The target is tRNA (guanine-N(7)-)-methyltransferase, or possibly one domain of it.

Target sequence: MGKDKLRKFAEVSTFKNVVQLDEGKDLKGKWGSQHFGNNNPIVLELACGKGEYTVNLAKLFPQKNFIGIDYKGNRIWRGAKTALEEGIDNVGFLRIQIETILEHFEENEVDEIWITFPDPQPQDSREKKRLTNPKFLERYQYIMKPDGLMHLKTDNDGFYAYTLDQIDVLGLTKEAQTDDLYHSELVDDVLSIKTYYEKKYLAHNKNINYVRWTFKK

Starting nanobody, numbered sequentially along the chain: EVQLVESGGGLVQPGGSLRLSCAASGRTLSDYHYAWFRQAPGQEREFVAGILGLVDYPLYADSVRGRFTNSRDNSKNTLYLQMNSLRAEDTAVYYCAAVSVFGLRRRFRPESMEYWGQGTLVTVSS

Co-folded model of the target and the binder:
Amino acid sequence: MGKDKLRKFAEVSTFKNVVQLDEGKDLKGKWGSQHFGNNNPIVLELACGKGEYTVNLAKLFPQKNFIGIDYKGNRIWRGAKTALEEGIDNVGFLRIQIETILEHFEENEVDEIWITFPDPQPQDSREKKRLTNPKFLERYQYIMKPDGLMHLKTDNDGFYAYTLDQIDVLGLTKEAQTDDLYHSELVDDVLSIKTYYEKKYLAHNKNINYVRWTFKK
Amino acid sequence: EVQLVESGGGLVQPGGSLRLSCAASGRTLSDYHYAWFRQAPGQEREFVAGILGLVDYPLYADSVRGRFTNSRDNSKNTLYLQMNSLRAEDTAVYYCAAVSVFGLRRRFRPESMEYWGQGTLVTVSS
């Protein structure tokens, strides 16, 4: 492990906007009141990586609270530090494995969940690790409000197709989809923000898949 | 559909223990969220404990947390409620109930449940 990675990991433990592992269990049901100090909607970004997308969403929507979730503390260091330096108070980070999410959020605590560019886990033997498999979807449904929105953005066609199949097989309600976000009627202020960063990091002649759905049948 | 049959109720002294069973038939346990509810005389049915169907994650009402253990045995299609340190206020008819995984219901409430057992009486009395 390089010196820079070790330093970032150690520094993250000092950040007030980063909650790690078992510390987050005390916030279950209390993220609004005790972490953010308000009753604004709560939005999660799963597998947030460096968390720069989480921070940019929080800037656009000061009336919502955002939590970037990733297991790698050295990755979330960048977004957490940026938020502290810029005084962005409506974003926080939770360092956990996503499989443990029920230990950190109560029933009906979350309004929206974003899954952005997840590891596609393409082998059939790794299906249980896909963030939209039925066990993960059951966890999300439990912590989400009844009308809560799920969002997926990905450049991986296989993961996109898998997710559409899960939505269909489970009888869930798909509200919008596109396999070419840039040239769709779905583009709005929120989706444009993600598209802008995708162009910066990922997009040279690459279509971006998008779907949003609810757990209503 | 699923059919639910509770058993194991009875008379027990305060501080004692009792184990309830709920035999489920017709579908596999992972197709449903399962819950135990109870109803004391003159009271509404109240949530006691639940298990999420796919992830097998137990949930507890605050009043029983630490005293009751909710579990299931998939090989027997049976749910168990181990009740320890029983108190007089635990006296009630206990019901097993089920609701489909990914159903319209988001919470363990009596009005959300699709299937009910007939109940088993638990009396905690000295």

All structures and binding outcomes here are predictions from modelled interfaces, not measurements.

## Mutant 1

Q: What does L52P+V55L, in the binder's CDR2, do to the starting design?

A: It is predicted to weaken binding greatly. Originally, L52 rests against target Y142, while V55 contacts target K135 and R139 and hydrogen-bonds through its backbone to target E138, all helical residues. The mutant has no reliable pose. Proline may distort the loop, or leucine may crowd the helix, but the replacements cannot be judged separately.

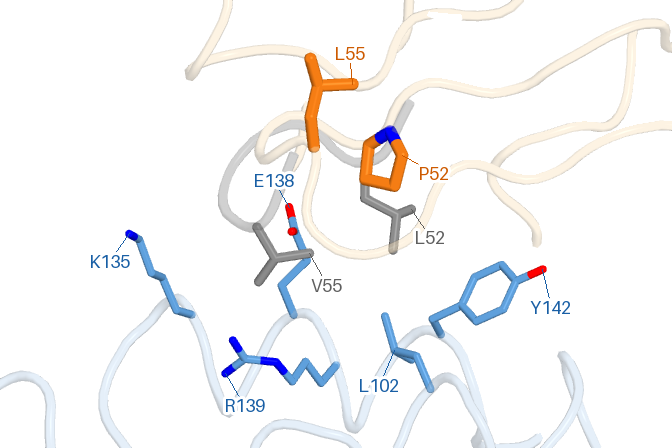
L52P+V55L laid onto the earlier pose, with old side chains gray, new ones orange, and target residues, including K135, E138, R139 and Y142, blue. Dashes in these pictures mark polar contacts in a single prediction; the text counts only contacts that most of the models share.

## Mutant 2

Q: How does F102L, in CDR3, fare?

A: Predicted affinity decreases sharply. Binder F102 nestles among target P134, L137, E138, Q141, L170, L172 and F215, a largely hydrophobic patch. With leucine, no dependable placement emerges. Leucine is also nonpolar, so the ring's size and flat shape probably matter.

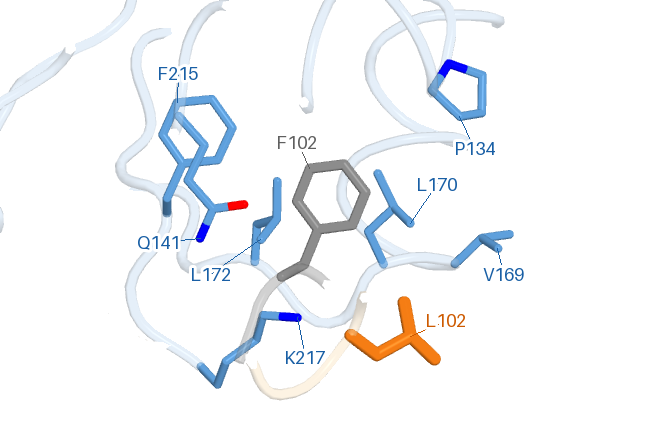
F102L with target residues including P134, L170, L172 and F215.

## Mutant 3

Q: What happens with F102N at the same position?

A: This too is predicted to weaken binding greatly, and the pose becomes uncertain. Asparagine is smaller than phenylalanine and polar, probably a poor partner for target L137, L170 and F215.

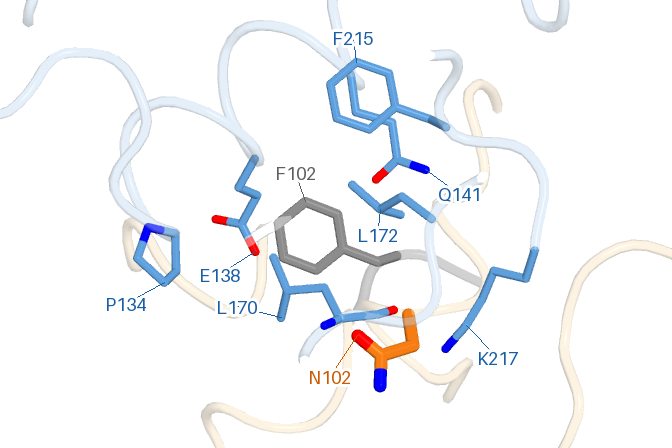
F102N laid onto the earlier pose, with target residues including P134, L170 and F215.

## Mutant 4

Q: What does L52I do by itself?

A: Predicted affinity falls steeply. Leucine leans on the ring of target Y142, whereas the isoleucine mutant finds no convincing pose. Isoleucine is the same size but branches nearer the backbone, suggesting that this spot is sensitive to shape.

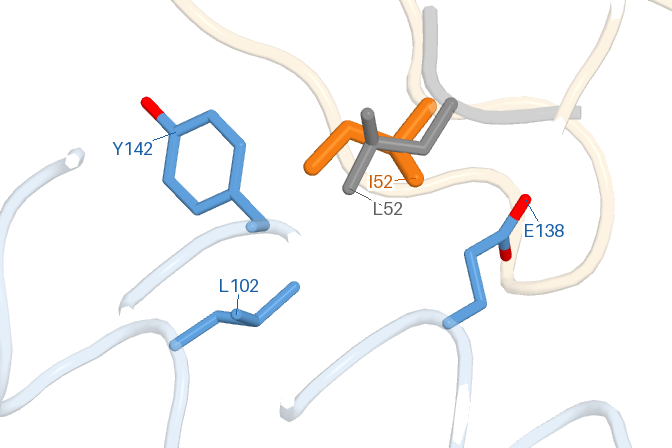
L52I with target L102, E138 and Y142.

## Mutant 5

Q: What is the effect of L54D in CDR2?

A: The replacement is predicted to weaken binding severely. Binder L54 lies against target P134 and E138, and its backbone hydrogen-bonds to E138. The mutant cannot be placed reliably. Aspartate removes nonpolar surface and would bring a negative charge beside E138, a likely source of repulsion.

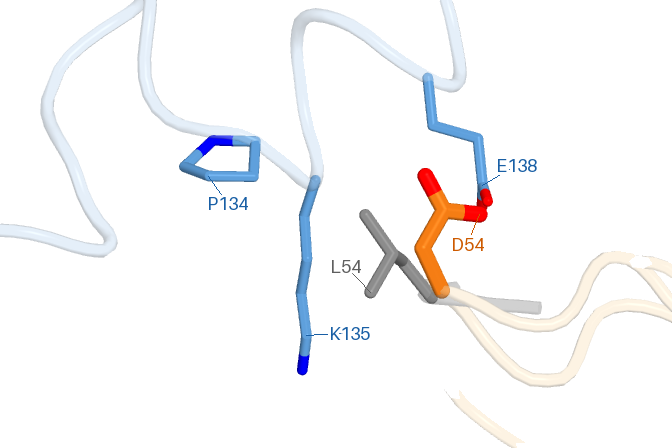
L54D laid onto the earlier pose, with target P134, K135 and E138.

## Mutant 6

Q: How does the CDR1 pair D31S+Y34W compare?

A: It is predicted to strengthen binding and becomes the working design. Neither position touches the target consistently, before or after. Elsewhere, binder L54 gains contact with target K135, and binder F102 loses target L172. These shifts do not clearly explain the gain. An indirect effect on loop shape is possible, but neither replacement can be credited alone.

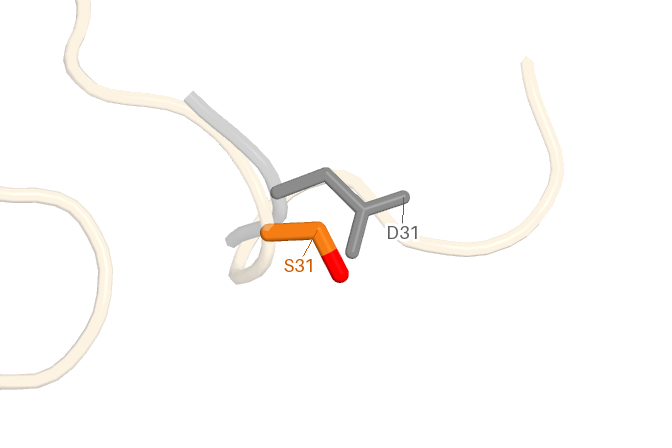
D31S, with no target residue near enough to draw.

## Mutant 7

Q: What does Y57M+L59V, in CDR2, do to the working design?

A: Predicted affinity decreases, so the pair is dropped. Binder Y57 contacts target L102 and hydrogen-bonds to its backbone. Methionine keeps the contact and reaches target Y142, but loses the bond. V59 touches Y142 as leucine did. Binder V55 and F102 also gain contacts with target E138 and L172, respectively. Losing the aromatic ring or shortening residue 59 may outweigh these additions.

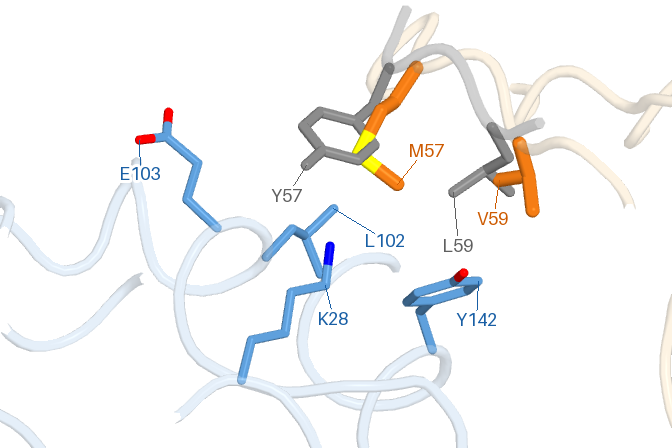
Y57M+L59V with target K28, L102, E103 and Y142.

## Mutant 8

Q: What about H33N+Y57W, spanning CDR1 and CDR2?

A: Predicted affinity is essentially unchanged, and the working design stays. Binder H33 rests on target E138, which asparagine only grazes. W57 contacts target L102 and E103 without tyrosine's hydrogen bond. That bond therefore seems dispensable with a large ring present, although the two replacements could be offsetting each other.

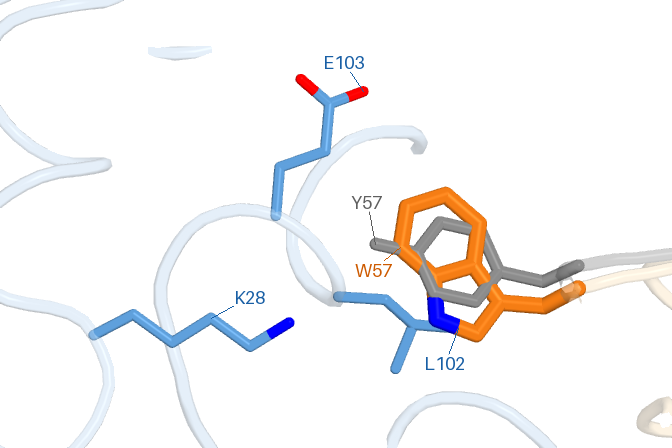
Y57W with target K28, L102 and E103.

## Mutant 9

Q: What follows from combining L52I+F102S?

A: Predicted affinity drops greatly, and no trustworthy pose remains. Binder L52 had contacted target Y142, and binder F102 had covered target P134, L137, E138, L170 and F215. Serine is probably too small and polar for that patch, but L52I alone was already disruptive in the starting design, so serine's share is unknown.

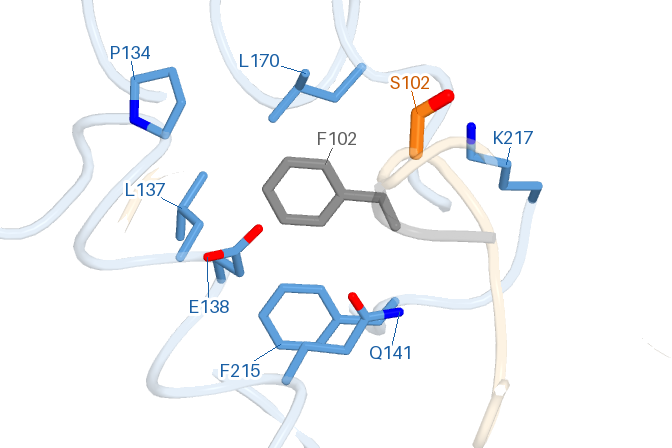
F102S laid onto the earlier pose, with target residues including P134, L137, L170 and F215.

## Mutant 10

Q: How does L52N+R107K, across CDR2 and CDR3, perform?

A: The pair is predicted to weaken binding greatly. In the working design, binder L52 touches target Y142, and binder R107 forms a salt bridge with E107 in a target loop. The mutant's placement is unresolved. Lysine keeps the positive charge, while asparagine gives up leucine's nonpolar shape, making L52N the likelier, though unproven, cause.

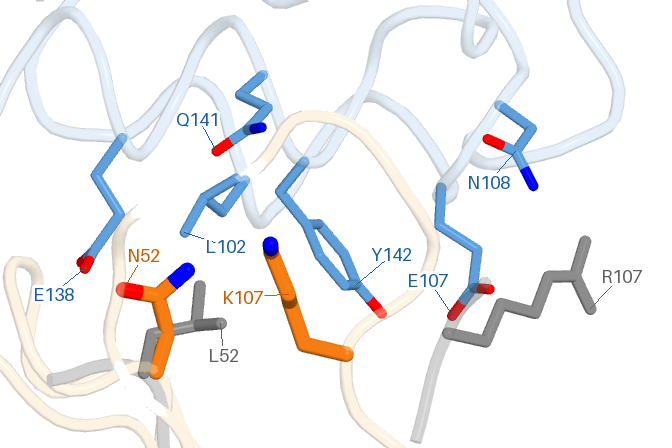
L52N+R107K laid onto the earlier pose, with target residues including E107, N108 and Y142.

## Mutant 11

Q: What does Y57I+L59R do in CDR2?

A: Predicted affinity decreases steeply, leaving no credible pose. Isoleucine removes the ring and hydroxyl that met target L102, and arginine puts a long, charged side chain where leucine touched target Y142. Either could be responsible.

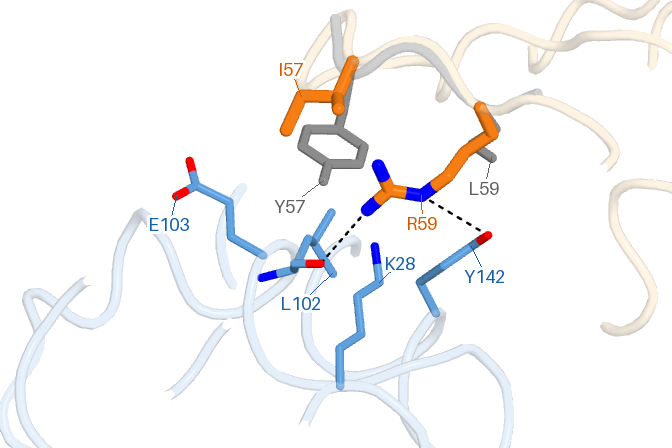
Y57I+L59R with target K28, L102, E103 and Y142.

## Mutant 12

Q: How does F102I fare in CDR3?

A: It is predicted to weaken binding greatly. Where phenylalanine covered the hydrophobic patch, isoleucine merely brushes target L170 and K217. Binder G53 loses its backbone hydrogen bond to target E138, while binder R106 gains bonds to the backbone of target Q141, M144 and K145. The binder appears to shift, and these polar contacts apparently cannot replace the ring.

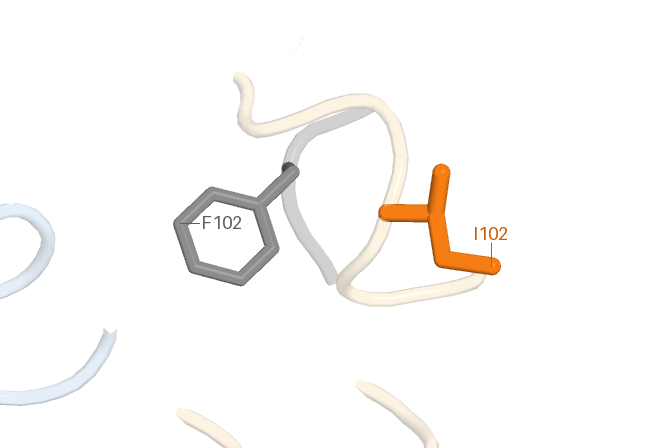
F102I with the old binder laid onto the new pose and no target residue near enough to draw.

## Mutant 13

Q: What is the effect of R107P in CDR3?

A: Predicted affinity increases, and this becomes the working design. Arginine's salt bridge to target E107 gives way to a proline resting on target Y142. Neighbouring binder R106 takes over the bridge, and the backbone of binder F102 gains a hydrogen bond to target K217, although the bond from binder G53 to target E138 disappears. Proline may steady the loop while offering a nonpolar surface to the tyrosine ring.

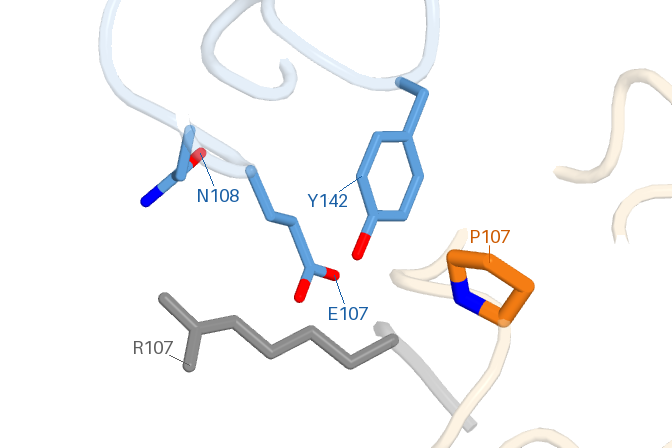
R107P with target E107, N108 and Y142.

## Mutant 14

Q: What does T28S do in CDR1?

A: Predicted affinity stays about the same, so the replacement is not kept. Neither threonine nor serine makes lasting contact with the target. Binder R106 gains a hydrogen bond to the backbone of target M144, without evident benefit.

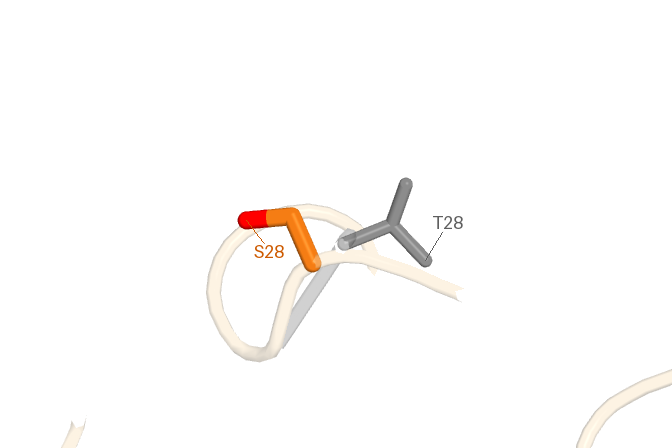
T28S, with no target residue near enough to draw.

## What the predictions favor

The best design is mutant 13, carrying D31S+Y34W+R107P. It has a confidently modelled interface and is predicted to bind much more strongly than the starting nanobody.

Final sequence: EVQLVESGGGLVQPGGSLRLSCAASGRTLSSYHWAWFRQAPGQEREFVAGILGLVDYPLYADSVRGRFTNSRDNSKNTLYLQMNSLRAEDTAVYYCAAVSVFGLRRPFRPESMEYWGQGTLVTVSS

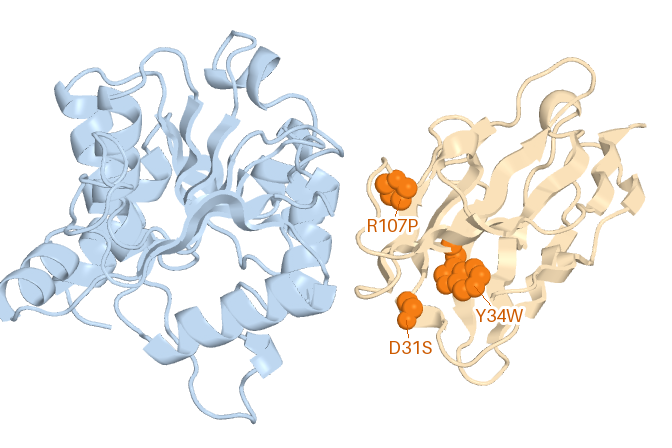
The final complex, with the target pale blue, the binder pale orange and side chains that differ from the start as orange spheres.

The predictions favor phenylalanine at binder position 102, against target P134, L137, L170 and F215. Along the target helix bearing E138, they favor nonpolar L54 and V55, whose backbones hydrogen-bond to that glutamate. Target Y142 is best met by nonpolar side chains, here binder L52, L59, P107 and F108, with leucine preferred at 52. An aromatic residue at binder position 57 appears to suit target L102.

Around this core, binder R106 and R109 supply positive charges to target E107, the backbone of binder G103 bonds to target Q141, and binder L104 lies against target K216 and K217. These positions, like 108, were not varied, so their importance is inferred. Binder S31 and W34 are favored as a pair, despite making no steady contact.

The predictions argue against smaller aliphatic or polar residues at binder position 102, even a conservative swap at 52, aspartate at 54, and removing the ring at 57 while also changing L59.